The target is a DUF3368 domain-containing protein from a Cloacimonadota bacterium, possibly a single domain of the full protein. The site is mostly helical, with acidic, aromatic and aliphatic side chains on its surface.

Target sequence: MELLISDTCILIDLHNGELLEKIHELPYSLGIPDAIIYGTFDDEPELNRINAEQIIDAGFQVFSLDSDGLLEVFEIYNKYTKPSLTDIFGLVVAKRNNAILLTGDGSLRKSAAKENVEVKGTLWIMDEMIKHDILDKEYAAKSLNKILVEGAYLPKSECQKRLEQWKS

Starting design, an 86-residue minibinder with two helices: GDSEEERERRRERLRERREELRRELRRLKEELNEAVRELFELIKEAAEADGEEARRLREEIAEKAEEIDEINQEMREIVEELRRLR

Every structure and every effect on binding described here comes from prediction, with nothing measured. Each trial edits the working design, meaning the best binder so far.

## Trial 1: V36M, A65S, V79I

With V36M, A65S and V79I, predicted binding is essentially unchanged. On helix 1, methionine keeps valine's contacts with target T40 and F41 and also reaches A35 and F89. On helix 2, S65 gives up target S67 and only grazes L65 and L70, while I79 keeps target I56 but loses A52. Gains and losses may cancel, and the edits are not kept.

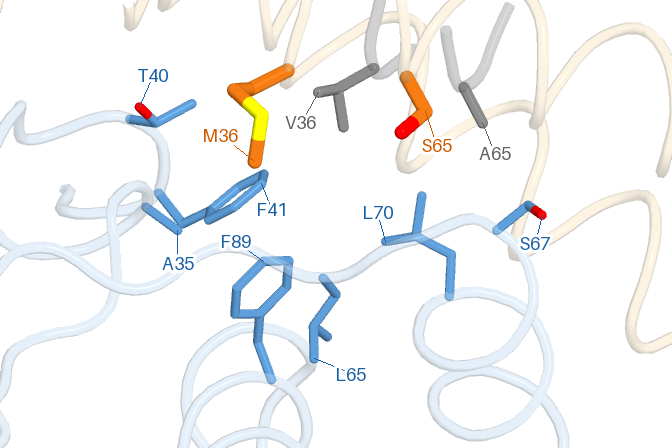
V36M and A65S near target A35, T40, F41, S67 and F89, with old side chains in gray, new ones in orange and target residues in blue. Throughout, dashed lines are the polar contacts of just the one model drawn; the description keeps to bonds found in a majority of the models.

## Trial 2: N33L, L39D, R76H

N33L, L39D and R76H together come out behind in the prediction. The original residues make only light contact: N33 with target G39 and T40, L39 with target L70, and R76 with target Y38. The variant cannot be placed reliably, so its contacts are unknown. A charged aspartate beside a leucine is one plausible cost.

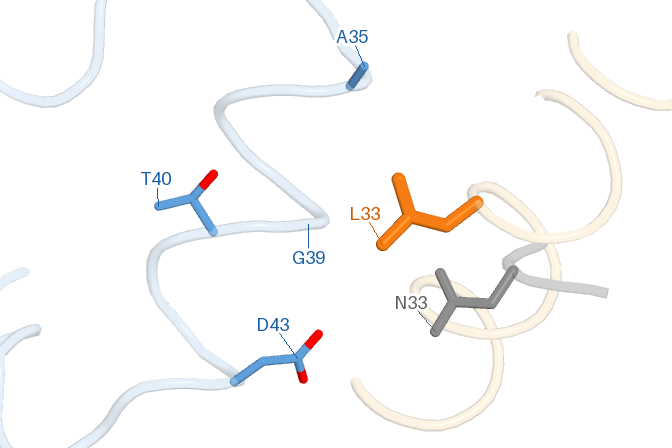
N33L beside target A35, G39, T40 and D43.

## Trial 3: D69H, R83Q

The calculation disfavors the pair D69H and R83Q. Binder D69 only brushes target S64, whereas R83, late in helix 2, lies against target E53 and I56 and forms a salt bridge with D57. Glutamine cannot supply that charge. This may explain the result, though the variant's position is uncertain and neither edit is tested alone.

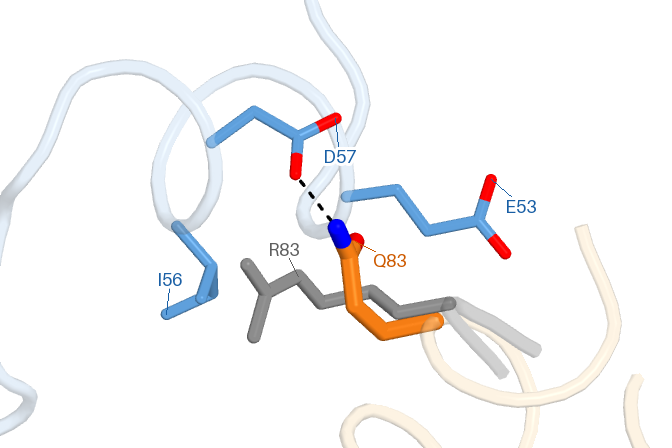
R83Q with target E53, I56 and D57.

## Trial 4: N33S, A65Q, R83Y

A design carrying N33S, A65Q and R83Y is predicted to bind worse. Serine shortens a side chain at the edge of target G39 and T40, glutamine adds bulk where alanine meets target S67, and tyrosine removes the charge paired with target D57. No dependable complex emerges to show which change matters.

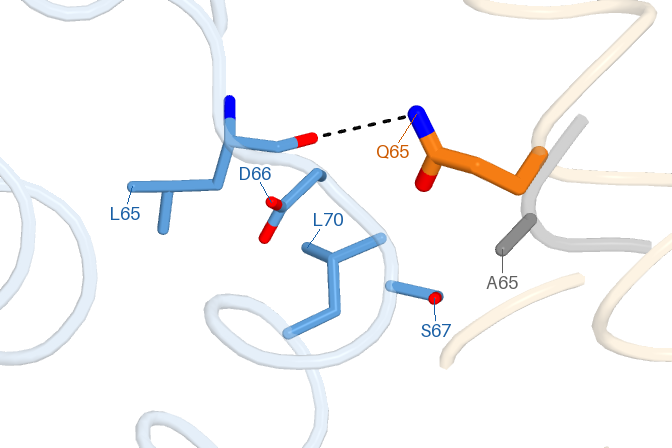
A65Q near target L65, D66, S67 and L70.

## Trial 5: R22A, K29F, R86A

For R22A, K29F and R86A, the predicted effect is negative. In the working design, R22 pairs with target E53, R86 in the terminal loop pairs with target D57, and K29 rests on target Y38 and G39. Stripping positive charge from a binder facing an acidic patch is a likely cost, but the variant's placement is too doubtful to confirm it.

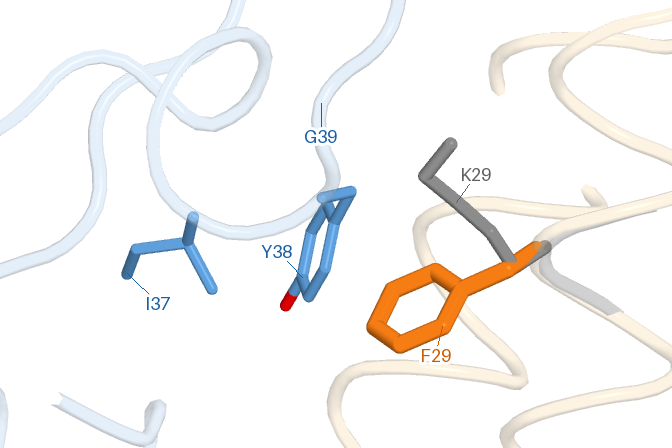
K29F, laid onto the earlier design's pose, with target I37, Y38 and G39.

## Trial 6: A65E

A65E alone is disfavored by the calculation. The alanine's methyl group sits against target S67, and with glutamate there the model finds no convincing arrangement. The spot may be too tight for a long, charged side chain. That would fit serine appearing in a neutral trial and glutamine in a losing one.

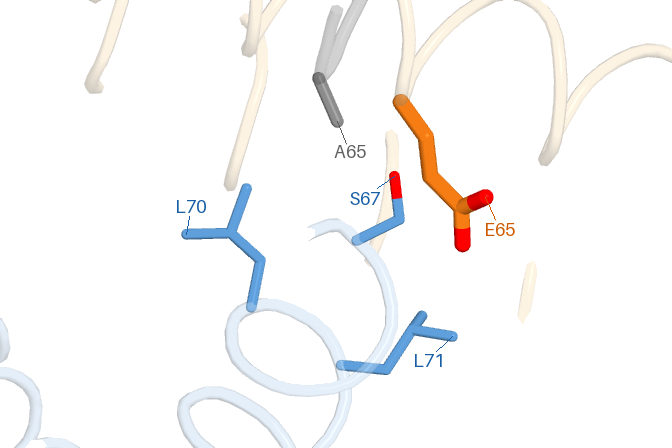
A65E next to target S67, L70 and L71.

## Trial 7: M75F, L82H, R83N

The combination of M75F, L82H and R83N falls behind in the prediction. All lie on helix 2, where M75 leans on target Y38, L82 on target E53, and R83 bridges to target D57. The new contacts cannot be read with confidence. Losing the arginine's charge is again a candidate cause, as is fitting rigid rings where methionine and leucine sat.

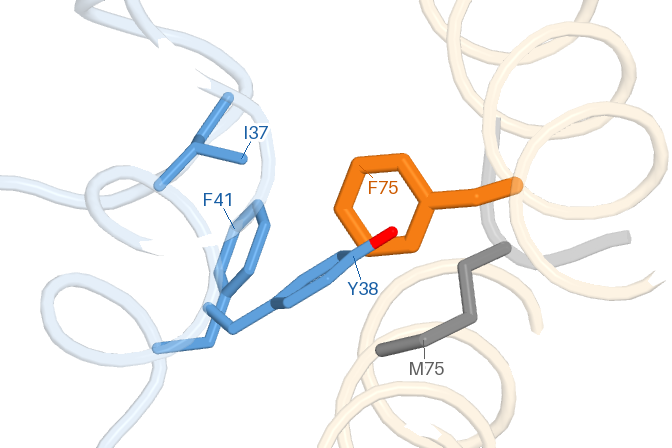
M75F beside target I37, Y38 and F41.

## Trial 8: I43P

I43P is predicted to bind far better. Isoleucine on helix 1 presses against target F74, which proline only skims. The binder shifts: its L42 takes up contact with target F74, its F40 reaches target V73 and its R22 meets target P45, while its V36 leaves target T40. Proline usually disrupts a helix, but here a more compact residue or a local bend may let the neighbors settle onto the hydrophobic surface. I43P enters the working design.

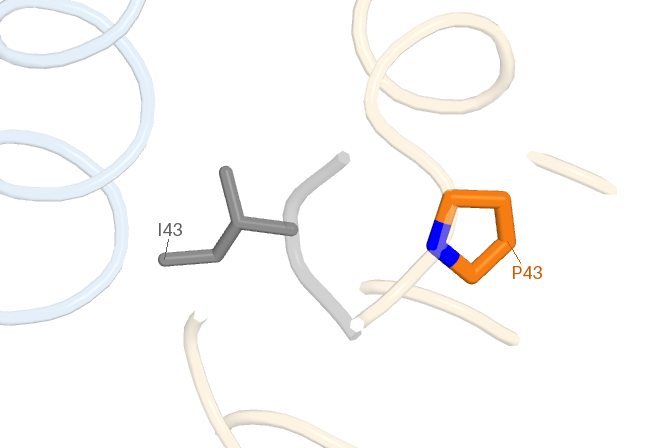
I43P, with the old binder laid onto the new pose and no target residue close enough to be drawn.

## Trial 9: R37Y

The predicted effect of R37Y is negative. Neither arginine nor tyrosine at this helix 1 position touches the target consistently, so the contacts do not explain the result.

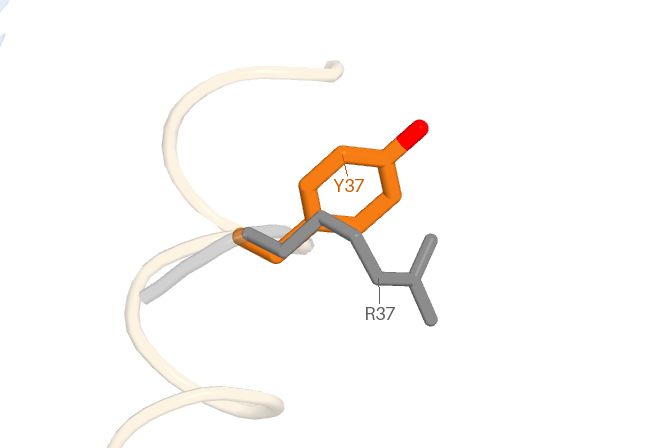
R37Y, with no target residue near enough to appear.

## Trial 10: R26N, K44A, M75L

R26N, K44A and M75L come out far behind in the prediction. N26 loses the arginine's faint contact with target D43, while A44 still meets target N78 and L75 still meets target Y38. Elsewhere, binder K29, L39 and R58 lose hold of target G39, L70 and L71, respectively. The loosening is spread out and cannot be assigned to one edit.

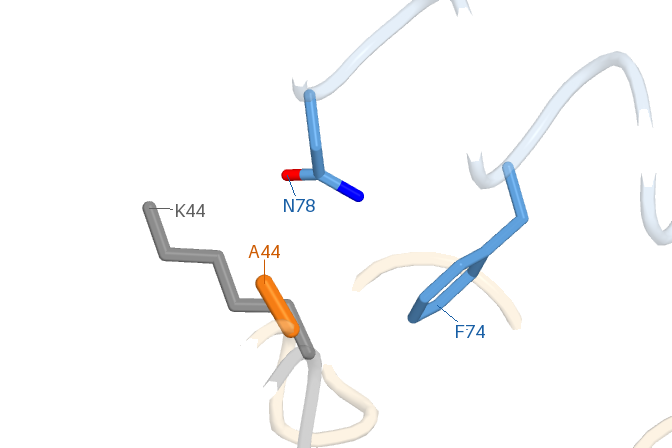
K44A near target F74 and N78.

## Trial 11: K29A, M75N, R76H

The calculation favors K29A, M75N and R76H together. Alanine stays against target T40 but gives up the lysine's contact with G39, hydrogen bond to the F41 backbone and salt bridge with D42. N75 keeps contact with target Y38, and H76 touches it more lightly than arginine did.

Binder N33 now trades its hydrogen bond to the target's G39 backbone for bonds to the side chain and backbone of T40. Shorter side chains may let this region sit closer, though no edit can be credited alone. All three are carried forward.

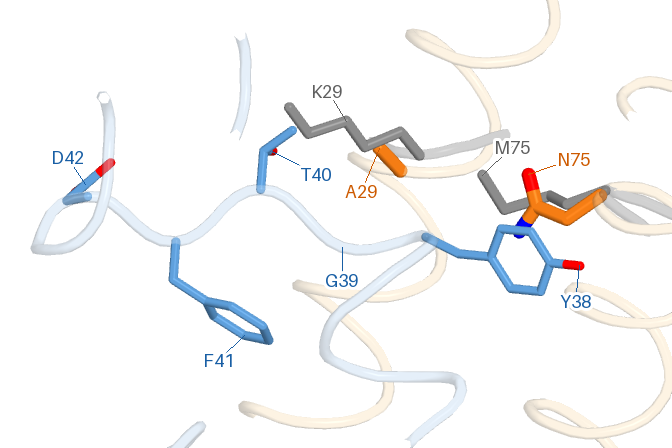
K29A and M75N with target Y38, G39, T40, F41 and D42.

## Trial 12: L39I

L39I comes out level in the prediction and is not adopted. The side chain moves from target L70 to F74, exchanging one hydrophobic partner for another. Binder N33 loses its hydrogen bonds to target T40 with no evident net cost, which suggests they are not essential.

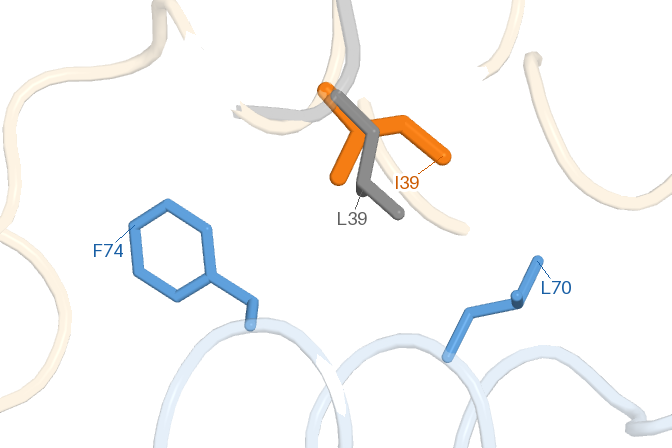
L39I with target L70 and F74.

## Trial 13: L32F, L39M

With L32F and L39M, the design is predicted to bind far worse. On helix 1, F32 keeps leucine's contact with target Y38 and spreads onto D34, A35 and G39, while M39 remains on target L70. However, binder N33 loses its hydrogen bonds to target T40, and binder L42 leaves target F74. The wider reach of the ring does not ensure a better overall fit.

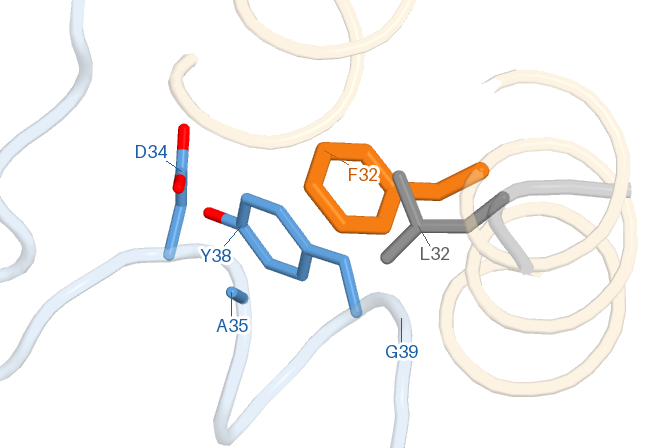
L32F among target D34, A35, Y38 and G39.

## Trial 14: A29V, L39F

The predicted effect of A29V with L39F is strongly negative. V29 meets target Y38 instead of T40, and F39 covers target L71 as well as L70. The binder moves, forming new hydrogen bonds to the backbone of target Y38 and T40, but its V36 comes away from target L85 and F89. The larger side chains may push helix 1 out of its hydrophobic seat.

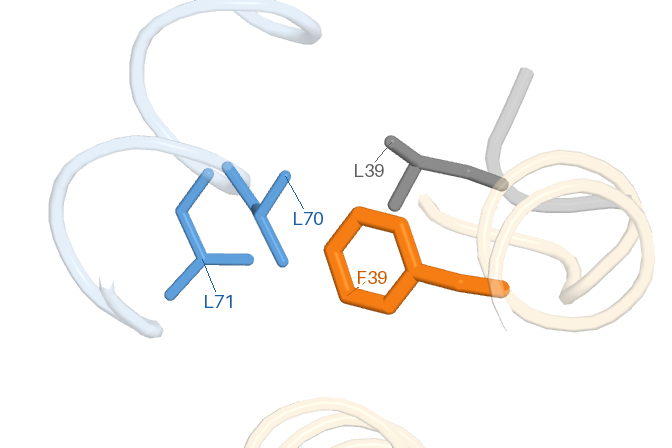
L39F beside target L70 and L71.

## Trial 15: L32F, P43A

L32F with P43A comes out ahead in the prediction. F32 leaves target Y38 to lie over D34, A35 and G39, where the small alanine and glycine offer room for a ring. A43 makes fuller contact with target F74 than proline did, and alanine suits a helix. Binder V36, F40 and L42 lose contact with target L85, Y77 and F74, respectively.

Since L32F also appears in trial 13, its partner matters: L39M may be harmful, P43A helpful, or both. L32F and P43A join the working design.

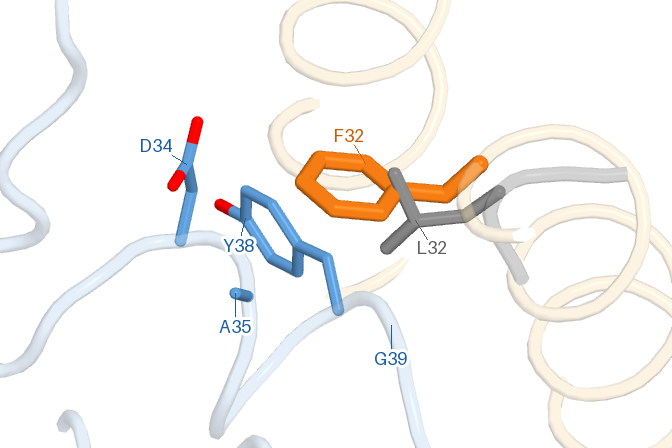
L32F with target D34, A35, Y38 and G39.

## Trial 16: A47R

A47R is strongly disfavored by the calculation. Alanine at this helix 1 position has no lasting target contact, and arginine reaches target Y77, N78 and T81 only weakly. Binder V79 gains target Y38, but binder A29, V36 and F40 lose target G39, F89 and V73, respectively. The long side chain seems to unsettle existing packing while offering little in return.

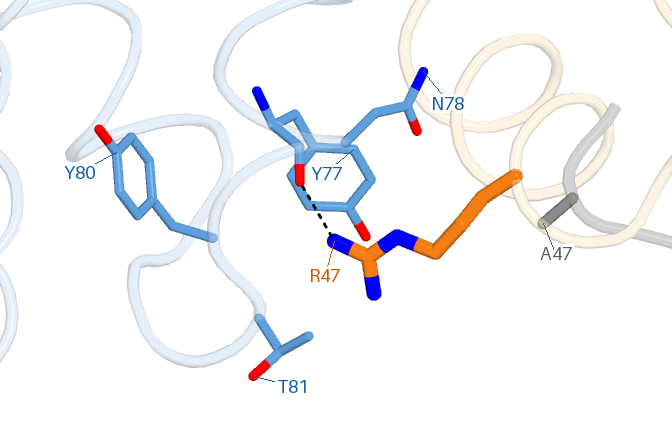
A47R near target Y77, N78, Y80 and T81, with the old binder laid onto the new pose.

## Trial 17: R22A, I61L, R83L

R22A, I61L and R83L leave the design far behind in the prediction. A22 loses the salt bridge with target E53. L83 keeps target I56 but loses E53 and the bridge to D57, while L61 stays on target L71 as isoleucine did. The binder shifts, and its N72 and V79 lose packing against target D34 and A52. The missing charge pairs are the likeliest cause, although the edits are not separated.

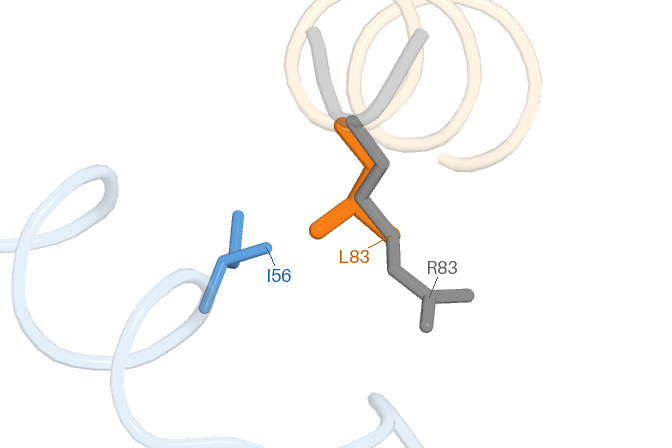
R83L beside target I56, with the old binder laid onto the new pose.

## What the target favors

The best design comes from trial 15 and differs from the start by K29A, L32F, I43A, M75N and R76H. It is predicted to bind far better than the starting design, with a confidently modelled interface.

Final sequence: GDSEEERERRRERLRERREELRRELRRLAEEFNEAVRELFELAKEAAEADGEEARRLREEIAEKAEEIDEINQENHEIVEELRRLR

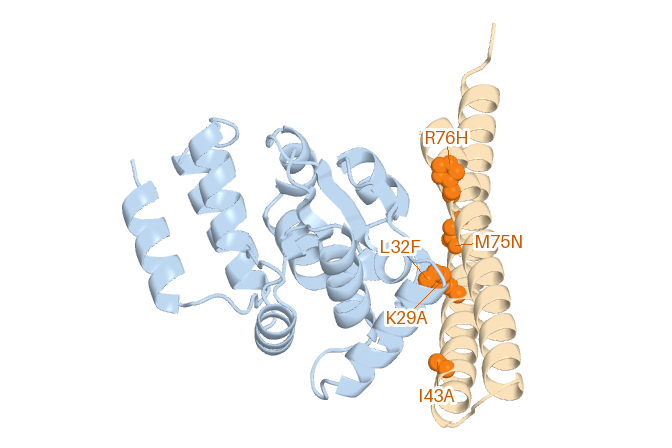
The final complex, with the target in pale blue, the binder in pale orange and side chains that differ from the start as orange spheres.

At the acidic patch, the predictions favor arginines: binder R22 for target E53, and binder R83 and R86 for target D57. Binder V79 and L82 add nonpolar contact around target A52, E53 and I56. Every trial replacing one of these arginines fares worse, though always alongside other edits.

Around target D34 to T40, the favored design combines a small A29 and an aromatic F32 with polar N33, N72 and N75. Its N72 hydrogen-bonds to target D34, and both N72 and N75 lie against target Y38.

The hydrophobic surface takes nonpolar side chains of fitting size: binder V36 on target F89, L39 on L70, F40 on V73, F74 and L85, and I61 on L71. The calculations favor a compact residue at binder position 43, facing target F74, and a small one at 65, facing target S67. Position 39 tolerates leucine or isoleucine, while aspartate, methionine and phenylalanine there appear only in losing combinations. The clearest edits to avoid, each disfavored on its own, are A65E, A47R and R37Y.